Designing a nanobody against a DUF2195 family protein

A tryptophan, in a loop near the end of the chain, marks one edge of the site on our target, a DUF2195 family protein from Enterobacteriaceae. The binder is a 117-residue nanobody. All structures and binding outcomes here are computed rather than measured.

Target sequence: MGNGCWILKYGCTVCTRNISEIPIYSSLRACVDIKPLKLRHVNNLLILNAEFTVKKNIQQCGCFYSFAHYVSVLLTQEPGEALTNPENHLQEGKFPLEKSRAQDLVISSESFWVKNKKLAVFIDCDWPGG

Starting binder: QVQLAESGGGLVQPGGSLRLSCSASGGILGIFAMGWYRQAPGKQRELVASILGGGGDDTNYADSVKGRFTISRDNVEKRVYLEMNNLKPEDTAVYYCNAQTMRYAYWGQGTQVTVSS

Predicted structure:
Amino acid sequence: MGNGCWILKYGCTVCTRNISEIPIYSSLRACVDIKPLKLRHVNNLLILNAEFTVKKNIQQCGCFYSFAHYVSVLLTQEPGEALTNPENHLQEGKFPLEKSRAQDLVISSESFWVKNKKLAVFIDCDWPGG
Amino acid sequence: QVQLAESGGGLVQPGGSLRLSCSASGGILGIFAMGWYRQAPGKQRELVASILGGGGDDTNYADSVKGRFTISRDNVEKRVYLEMNNLKPEDTAVYYCNAQTMRYAYWGQGTQVTVSS
């Protein structure tokens, strides 16, 4: 049924997926090492914690700002095609990336619904005007 | 508006090679990925190869071209290349350059590749 299940104190079963089942695609890897650390459920949220190790200022990778922008995507098709269809976008956010940090990325606000879905995270510069 | 400029198509014999080139102009901000699609007569457009921006090695290939085609990207310029080796008649198609931001996909006008004796 799910990807990794376990039984909680009151007989509830929580299924967790393997963190490697959510690929991270990024245009920033020449400047930033991105390492997924932990995948967890908090209430109805599916959260991916990842470590961002800044090797070079992301403006050297072409960013205008020192912020990154992520979007989590339901992979209904090839990753590039899934990304450009707004109906597949689940969550998005921006975070400062001037220096190395761990960052929580909300992947879904409906963690049960997505447990059997193919997911990906795309991370790019934050751009002026979107 | 954004323009994608393609070059390198043509007629070639089976077993031959071609190199397609594509550049993006018009100041596209945030090109996340570039790639190539193709469409043969009577068929749906299909992905041939794609490469993510930012100097990474994240490439994706259609099964039918793996080991024969190589996509590459100029890290300094908004340019992508497709080296096509050991071409077969079934590779005959119009090849389209594609550039993707997180919001929009942009397409070239296409360049014809014909593999025939």
């Amino acid at each position: 049924m799910g990807n990794g299940c376990w039984i909680l104190k009151y007989g509830c079963t929580v299924c967790t997926r393997n963190i490697s089942e959510i690929p991270i695609y990024s245009s920033l890897r020449a400047c930033v090492d991105i390492k997924p650390l932990k995948l967890r459920h908090v209430n109805n949220l599916l959260i991916l914690n990842a470590e961002f190790t800044v090797k070079k200022n992301i403006q050297q990778c072409g960013c205008f700002y020192s912020f990154a922008h992520y979007v989590s995507v339901l992979l209904t098709q090839e990753p590039g095609e899934a990304l450009t269809n707004p109906e597949n976008h689940l969550q998005e956010g921006k975070f400062p990336l001037e220096k190395s940090r761990a960052q929580d990325l909300v992947i879904s606000s409906e963690s049960f619904w997505v447990k059997n879905k193919k997911l990906a995270v795309f991370i790019d510069c934050d751009w002026p005007g979107g | 508006q954004v323009q994608l400029a393609e070059s390198g198509g043509g007629l070639v014999q089976p077993g031959g090679s071609l190199r397609l080139s594509c550049s993006a102009s018009g100041g596209i901000l945030g090109i996340f990925a570039m790639g190539w699609y193709r469409q043969a007569p009577g068929k749906q457009r299909e992905l041939v190869a794609s490469i993510l921006g930012g100097g990474g090695d994240d490439t994706n290939y259609a099964d039918s071209v793996k080991g024969r085609f190589t996509i590459s990207r100029d890290n300094v310029e908004k340019r992508v290349y497709l080296e096509m080796n050991n071409l077969k008649p079934e590779d005959t198609a119009v090849y389209y350059c594609n550039a993707q931001t997180m919001r929009y996909a942009y397409w070239g006008q296409g360049t014809q590749v014909t593999v025939s004796s």

Numbering runs sequentially along each chain, with no antibody scheme. That tryptophan is target W127, and the site also includes strand residues such as Y25, V71 and F122 and a helical stretch from P79 to T84. Every change is made in the binder, whose binding loops are CDR1, CDR2 and CDR3. Each trial builds on, and is compared with, the best design so far, called the reference.

Trial 1. M102 in CDR3 lies against target V71, L83, F122 and D124. Does M102→Y make the binder stick better?

Result: No, predicted binding is far worse, and no reliable pose emerges. A rigid aromatic ring probably cannot settle where flexible methionine does.

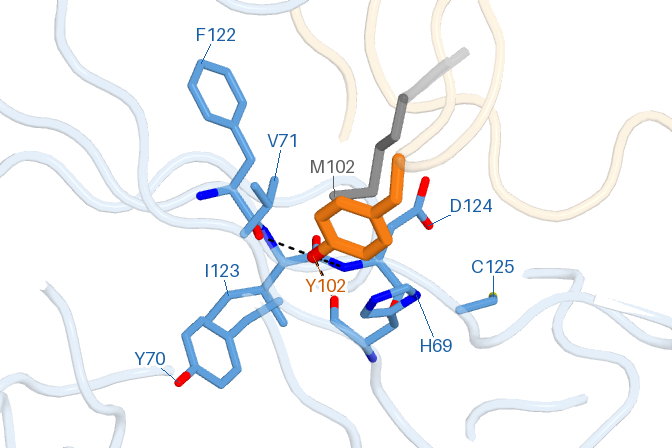
M102→Y near target V71, F122 and D124, with the old side chain gray, the new one orange and target residues blue. Each close-up shows one of several predicted models, with close polar atoms joined by dashes; the discussion ignores those that don't recur across predictions.

Trial 2. D58 in CDR2 grazes target R29, while R103 in CDR3 hydrogen-bonds to the backbone of target G130. Would D58→N/R103→G disrupt binding?

Result: Yes, predicted binding is severely disrupted, and the binder cannot be placed with confidence. Losing the arginine's hydrogen bond or the aspartate's charge could matter, but the two are not separated here.

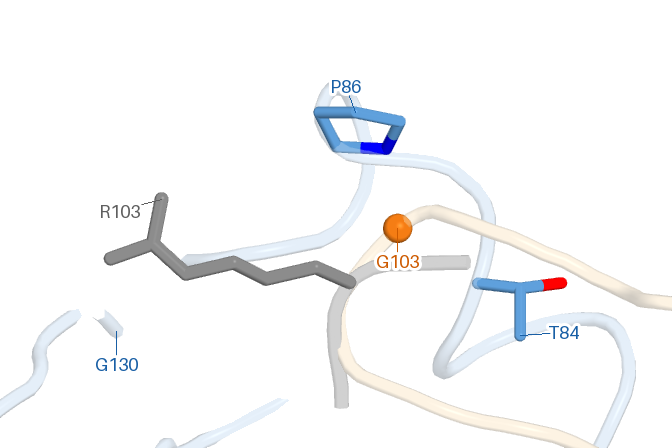
R103→G, overlaid on the reference pose, with target T84, P86 and G130.

Trial 3. In CDR2, G53 brushes target S26 and S27, and D58 brushes target R29. Does G53→E/D58→P improve, impair or maintain binding?

Result: It is predicted to impair binding, and the model gives no dependable pose. Removing a glycine and adding a proline both restrict the backbone, so either might distort the loop.

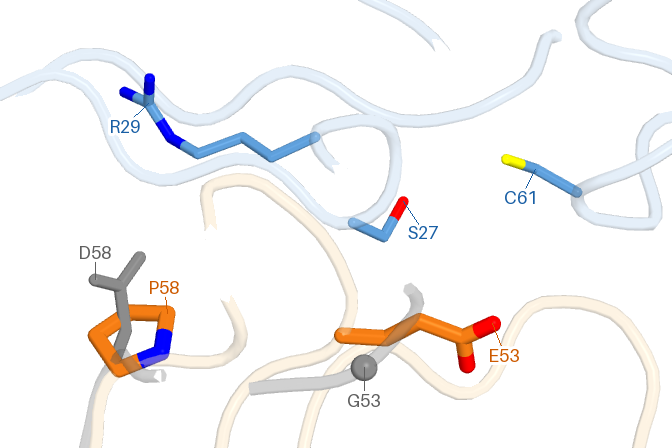
G53→E/D58→P, overlaid on the reference pose, with target S27, R29 and C61.

Trial 4. G30 in CDR1 lightly touches target D124 and W127, and binder M102 rests on target V71, L83, F122 and D124. Is G30→S/M102→I at least as good as the reference?

Result: No, it is predicted to fall far short, with no trustworthy pose. Isoleucine branches close to the backbone and may fit poorly, though the serine could also be responsible.

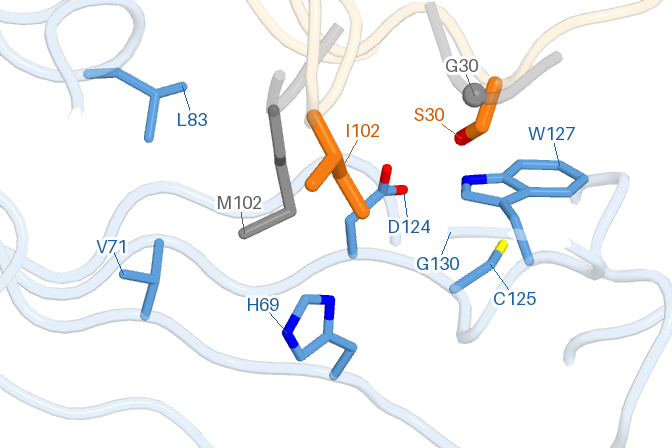
G30→S/M102→I, overlaid on the reference pose, with target V71, L83, D124 and W127.

Trial 5. T101 in CDR3 makes only glancing contact with target L83 and T84. Does T101→F weaken the interaction?

Result: Yes, the predicted interaction weakens greatly, and the pose becomes uncertain. The large ring may crowd the interface or reshape the loop that carries M102.

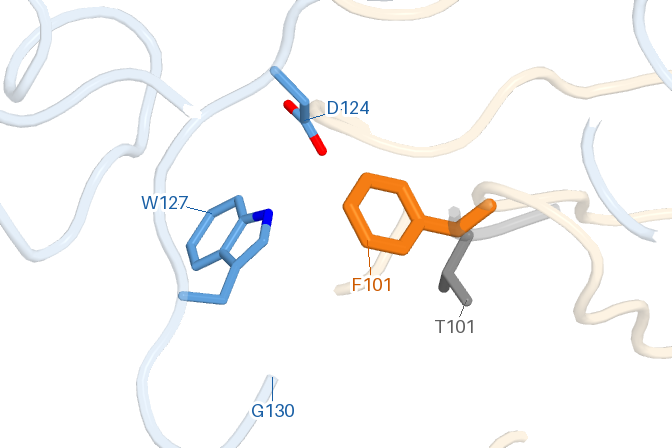
T101→F, overlaid on the reference pose, with target D124, W127 and G130.

Trial 6. In CDR1, L29 leans on target W127, and F32 nestles among target Y25, S26, S27, L83, F122 and D124. Up, down or flat: how does L29→Y/F32→Y affect binding?

Result: Sharply down in the prediction, with no convincing pose. The enclosed F32 may have no room for an added hydroxyl, but the bulkier residue at binder position 29 could contribute too.

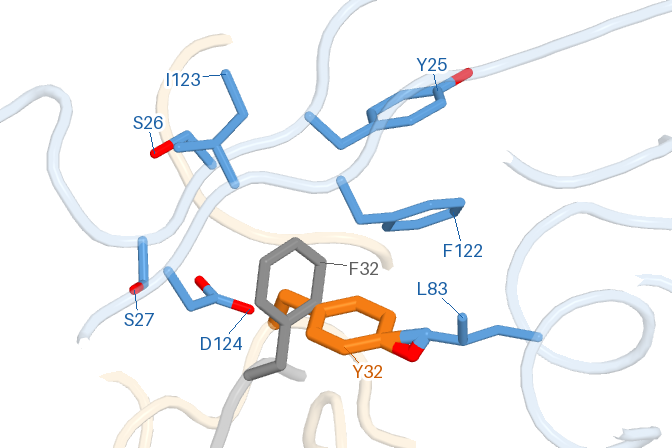
F32→Y among target Y25, S26, S27, L83, F122 and D124.

Trial 7. Y104 in CDR3 only skims target T84. Does Y104→G make the binder stick better?

Result: Yes, predicted binding improves, and this becomes the reference. G104 still only skims T84, but contacts shift elsewhere. Binder I28 meets target W127, the backbone of binder G30 hydrogen-bonds to target D124, and framework N60 replaces L47 against target E78. Removing the ring may let the whole binder seat itself differently.

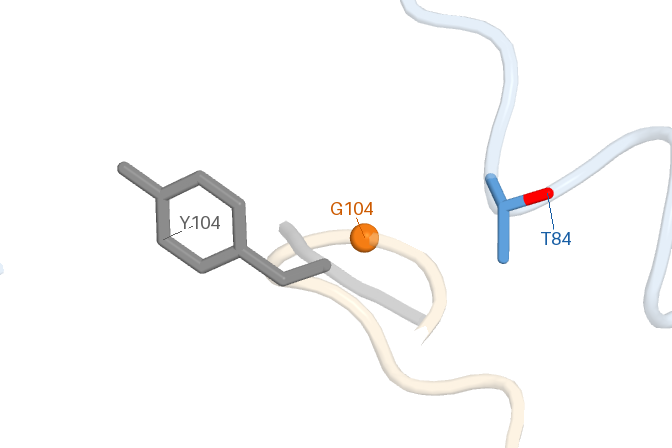
Y104→G beside target T84.

Trial 8. Binder M102 now lies across target H69, Y70, V71, F122, I123 and D124. Would M102→Y disrupt binding in this setting?

Result: Yes, predicted binding is again badly disrupted, with no reliable pose. The shifted interface seems no more able to house a tyrosine against these strands.

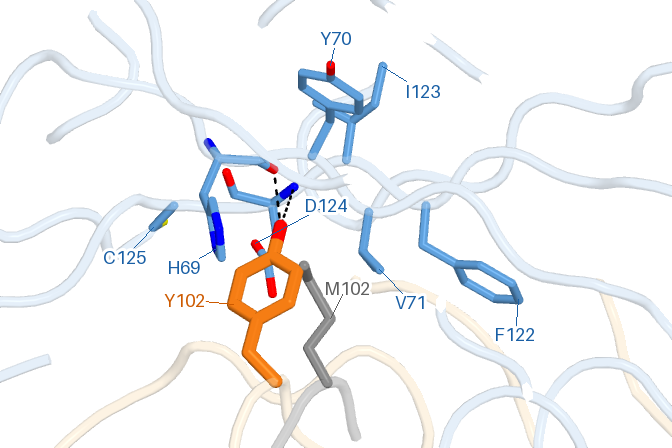
M102→Y with target H69 to V71 and F122 to C125.

Trial 9. M102→F puts a ring without a hydroxyl where the methionine meets those same target strands. Does it improve, impair or maintain binding?

Result: It is expected to impair binding severely, and the pose is left unresolved. Since phenylalanine fares like tyrosine, the trouble is probably the ring's bulk and rigidity.

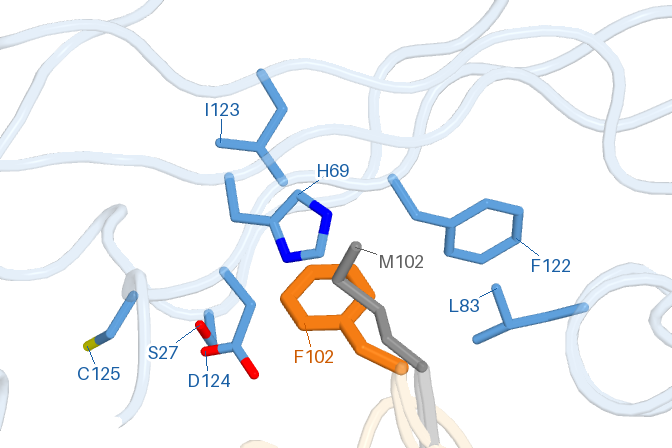
M102→F, overlaid on the reference pose, with target H69, L83, F122 and D124.

Trial 10. A105 in CDR3 rests against target T84. Is A105→S at least as good as the reference?

Result: Yes, it roughly matches it in the prediction, but is not carried forward. The more polar serine only grazes T84, suggesting that this contact contributes little.

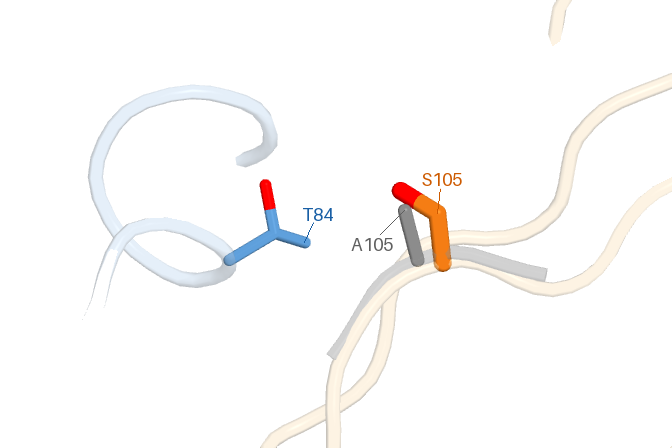
A105→S beside target T84.

Trial 11. Binder L29 sits against target W127, and binder A105 against target T84. Does L29→S/A105→S weaken the interaction?

Result: No, the predicted interaction is essentially unaffected, and the reference stays. S29 only brushes target D124 and W127, S105 brushes target T84, and binder R103 loses its packing against target G130. These contacts appear dispensable in this pose.

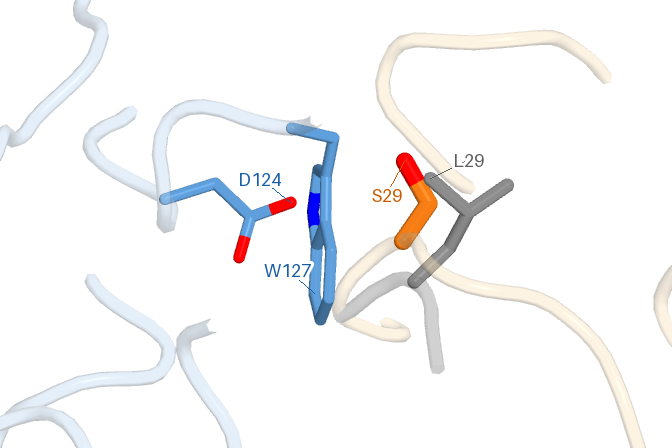
L29→S near target D124 and W127.

Trial 12. G53 in CDR2 has no persistent target contact. Q100 in CDR3 lies against target G80, E81 and T84 and hydrogen-bonds to the E81 backbone. Up, down or flat: how does G53→L/Q100→G affect binding?

Result: Up, by prediction, and both changes enter the reference. L53 finds no lasting partner, and G100 just grazes target T84. Binder L29 gains contact with target S27, G62 and C125. Meanwhile binder I28 leaves target W127, and the hydrogen bonds from binder G30 and Y37 to target D124 and E81, respectively, disappear. Less bulk facing the helix may allow a better seating, but the contacts do not clearly explain the gain, and neither change can take sole credit.

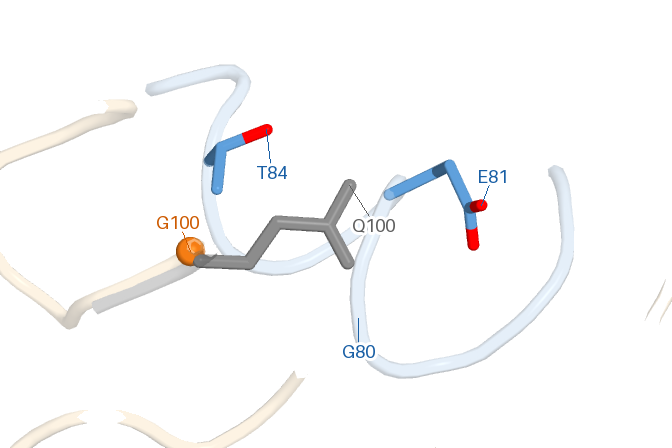
Q100→G with target G80, E81 and T84.

Trial 13. S50 in CDR2 hydrogen-bonds to target E81. Does S50→I make the binder stick better?

Result: No, predicted binding is worse. I50 presses against target E78 and G80, binder Y37 regains its bond to target E81, and binder M102 reaches target L83. These gains apparently do not repay swapping a hydroxyl for hydrocarbon beside acidic residues.

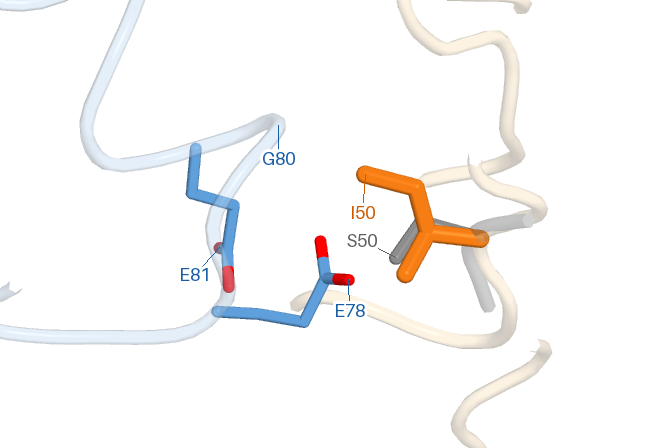
S50→I with target E78, G80 and E81.

Trial 14. A33 in CDR1 sits against target G80 in the helix. Would A33→Q disrupt binding?

Result: No, predicted binding looks undisturbed, and the reference keeps alanine. Glutamine meets the same G80, and its amide seems to add nothing useful.

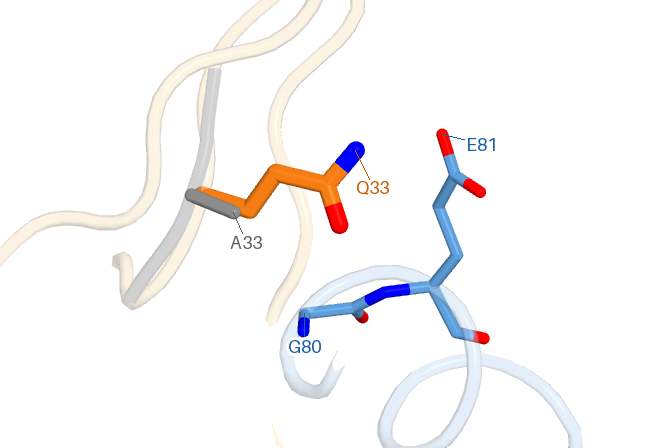
A33→Q near target G80 and E81.

Trial 15. L52 in CDR2 contacts target Y25 and P79. Does L52→T improve, impair or maintain binding?

Result: It is predicted to improve binding, and this design becomes the reference. T52 keeps both contacts and hydrogen-bonds to the backbone of target G80. The backbone of binder G54 now bonds to target R29 and to the backbone of target S26, while binder M102 gains target L83. The smaller, polar threonine probably lets CDR2 draw closer.

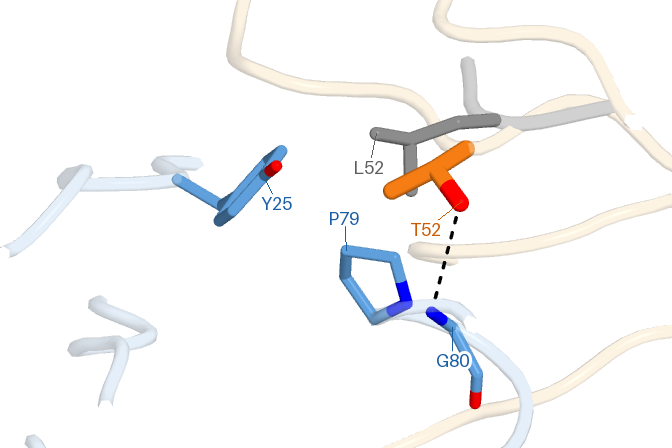
L52→T with target Y25, P79 and G80.

Trial 16. Binder A105 still rests on target T84. Is A105→S at least as good as the updated reference?

Result: Yes, predicted binding is about equal, and the change is not kept. Contact with T84 loosens again, while framework L47 meets target E81. Either small residue seems acceptable.

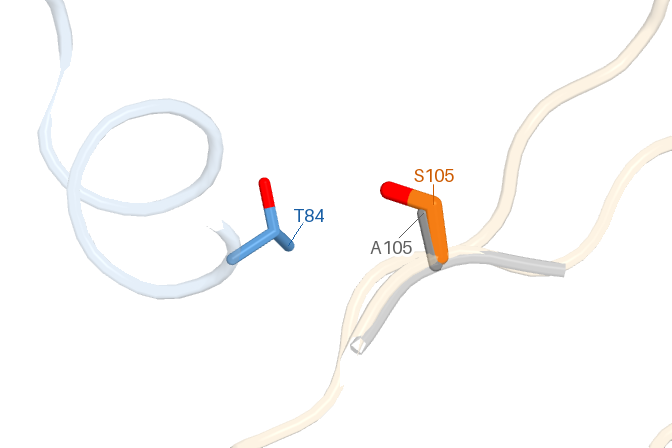
A105→S next to target T84.

Trial 17. In CDR2, S50 hydrogen-bonds to target E81, and the G54 backbone bonds to target S26 and R29. Does S50→Y/G54→M weaken the interaction?

Result: Yes, the predicted interaction is far weaker. Y50 lies against target G80 and E81, and M54 against target S26 and S27, but the hydrogen bonds at both positions are gone. Added bulk probably spoils the close polar fit, although each change's share is unknown.

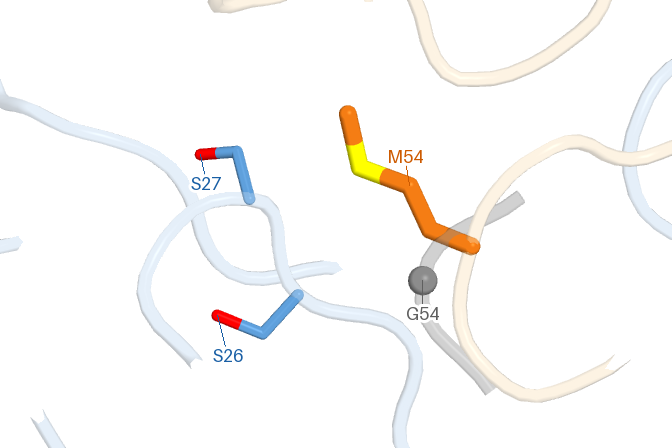
G54→M with target S26 and S27.

The best design overall comes from trial 15 and carries L52→T/G53→L/Q100→G/Y104→G. It is predicted to bind far better than the start, with a confidently modelled interface.

Final binder: QVQLAESGGGLVQPGGSLRLSCSASGGILGIFAMGWYRQAPGKQRELVASITLGGGDDTNYADSVKGRFTISRDNVEKRVYLEMNNLKPEDTAVYYCNAGTMRGAYWGQGTQVTVSS

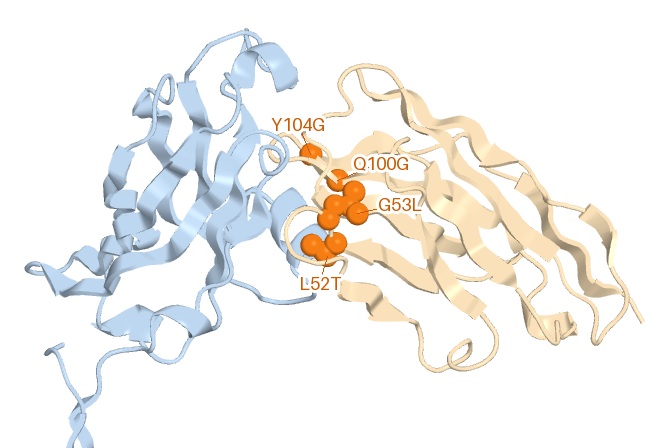
The whole final complex, with the target pale blue, the binder pale orange and side chains that differ from the start as orange spheres.

For this target, the predictions favor a hydrophobic center built on binder F32 and M102. The phenylalanine sits among target Y25 to S27, L83, F122 and D124, while the flexible methionine spans the strands around target V71 and F122. Binder L29 covers target W127 and nearby residues, although serine was tolerated there in an earlier reference.

In CDR2 they favor small residues that hydrogen-bond: S50 to target E81, T52 to the backbone of target G80, and G54 through its backbone to target S26 and R29. Binder D58 adds a bond to target Y25. In CDR3 they favor glycine at 104, and glycine at 100 when paired with leucine at 53. Binder position 33 accepts alanine or glutamine, and 105 alanine or serine.

The predictions argue against aromatic rings at binder positions 101 and 102, and against trading the hydrogen bond at 50 for bulk. Tyrosine at 32, methionine at 54 and glycine at 103 also warrant caution, though each fared poorly only alongside another change.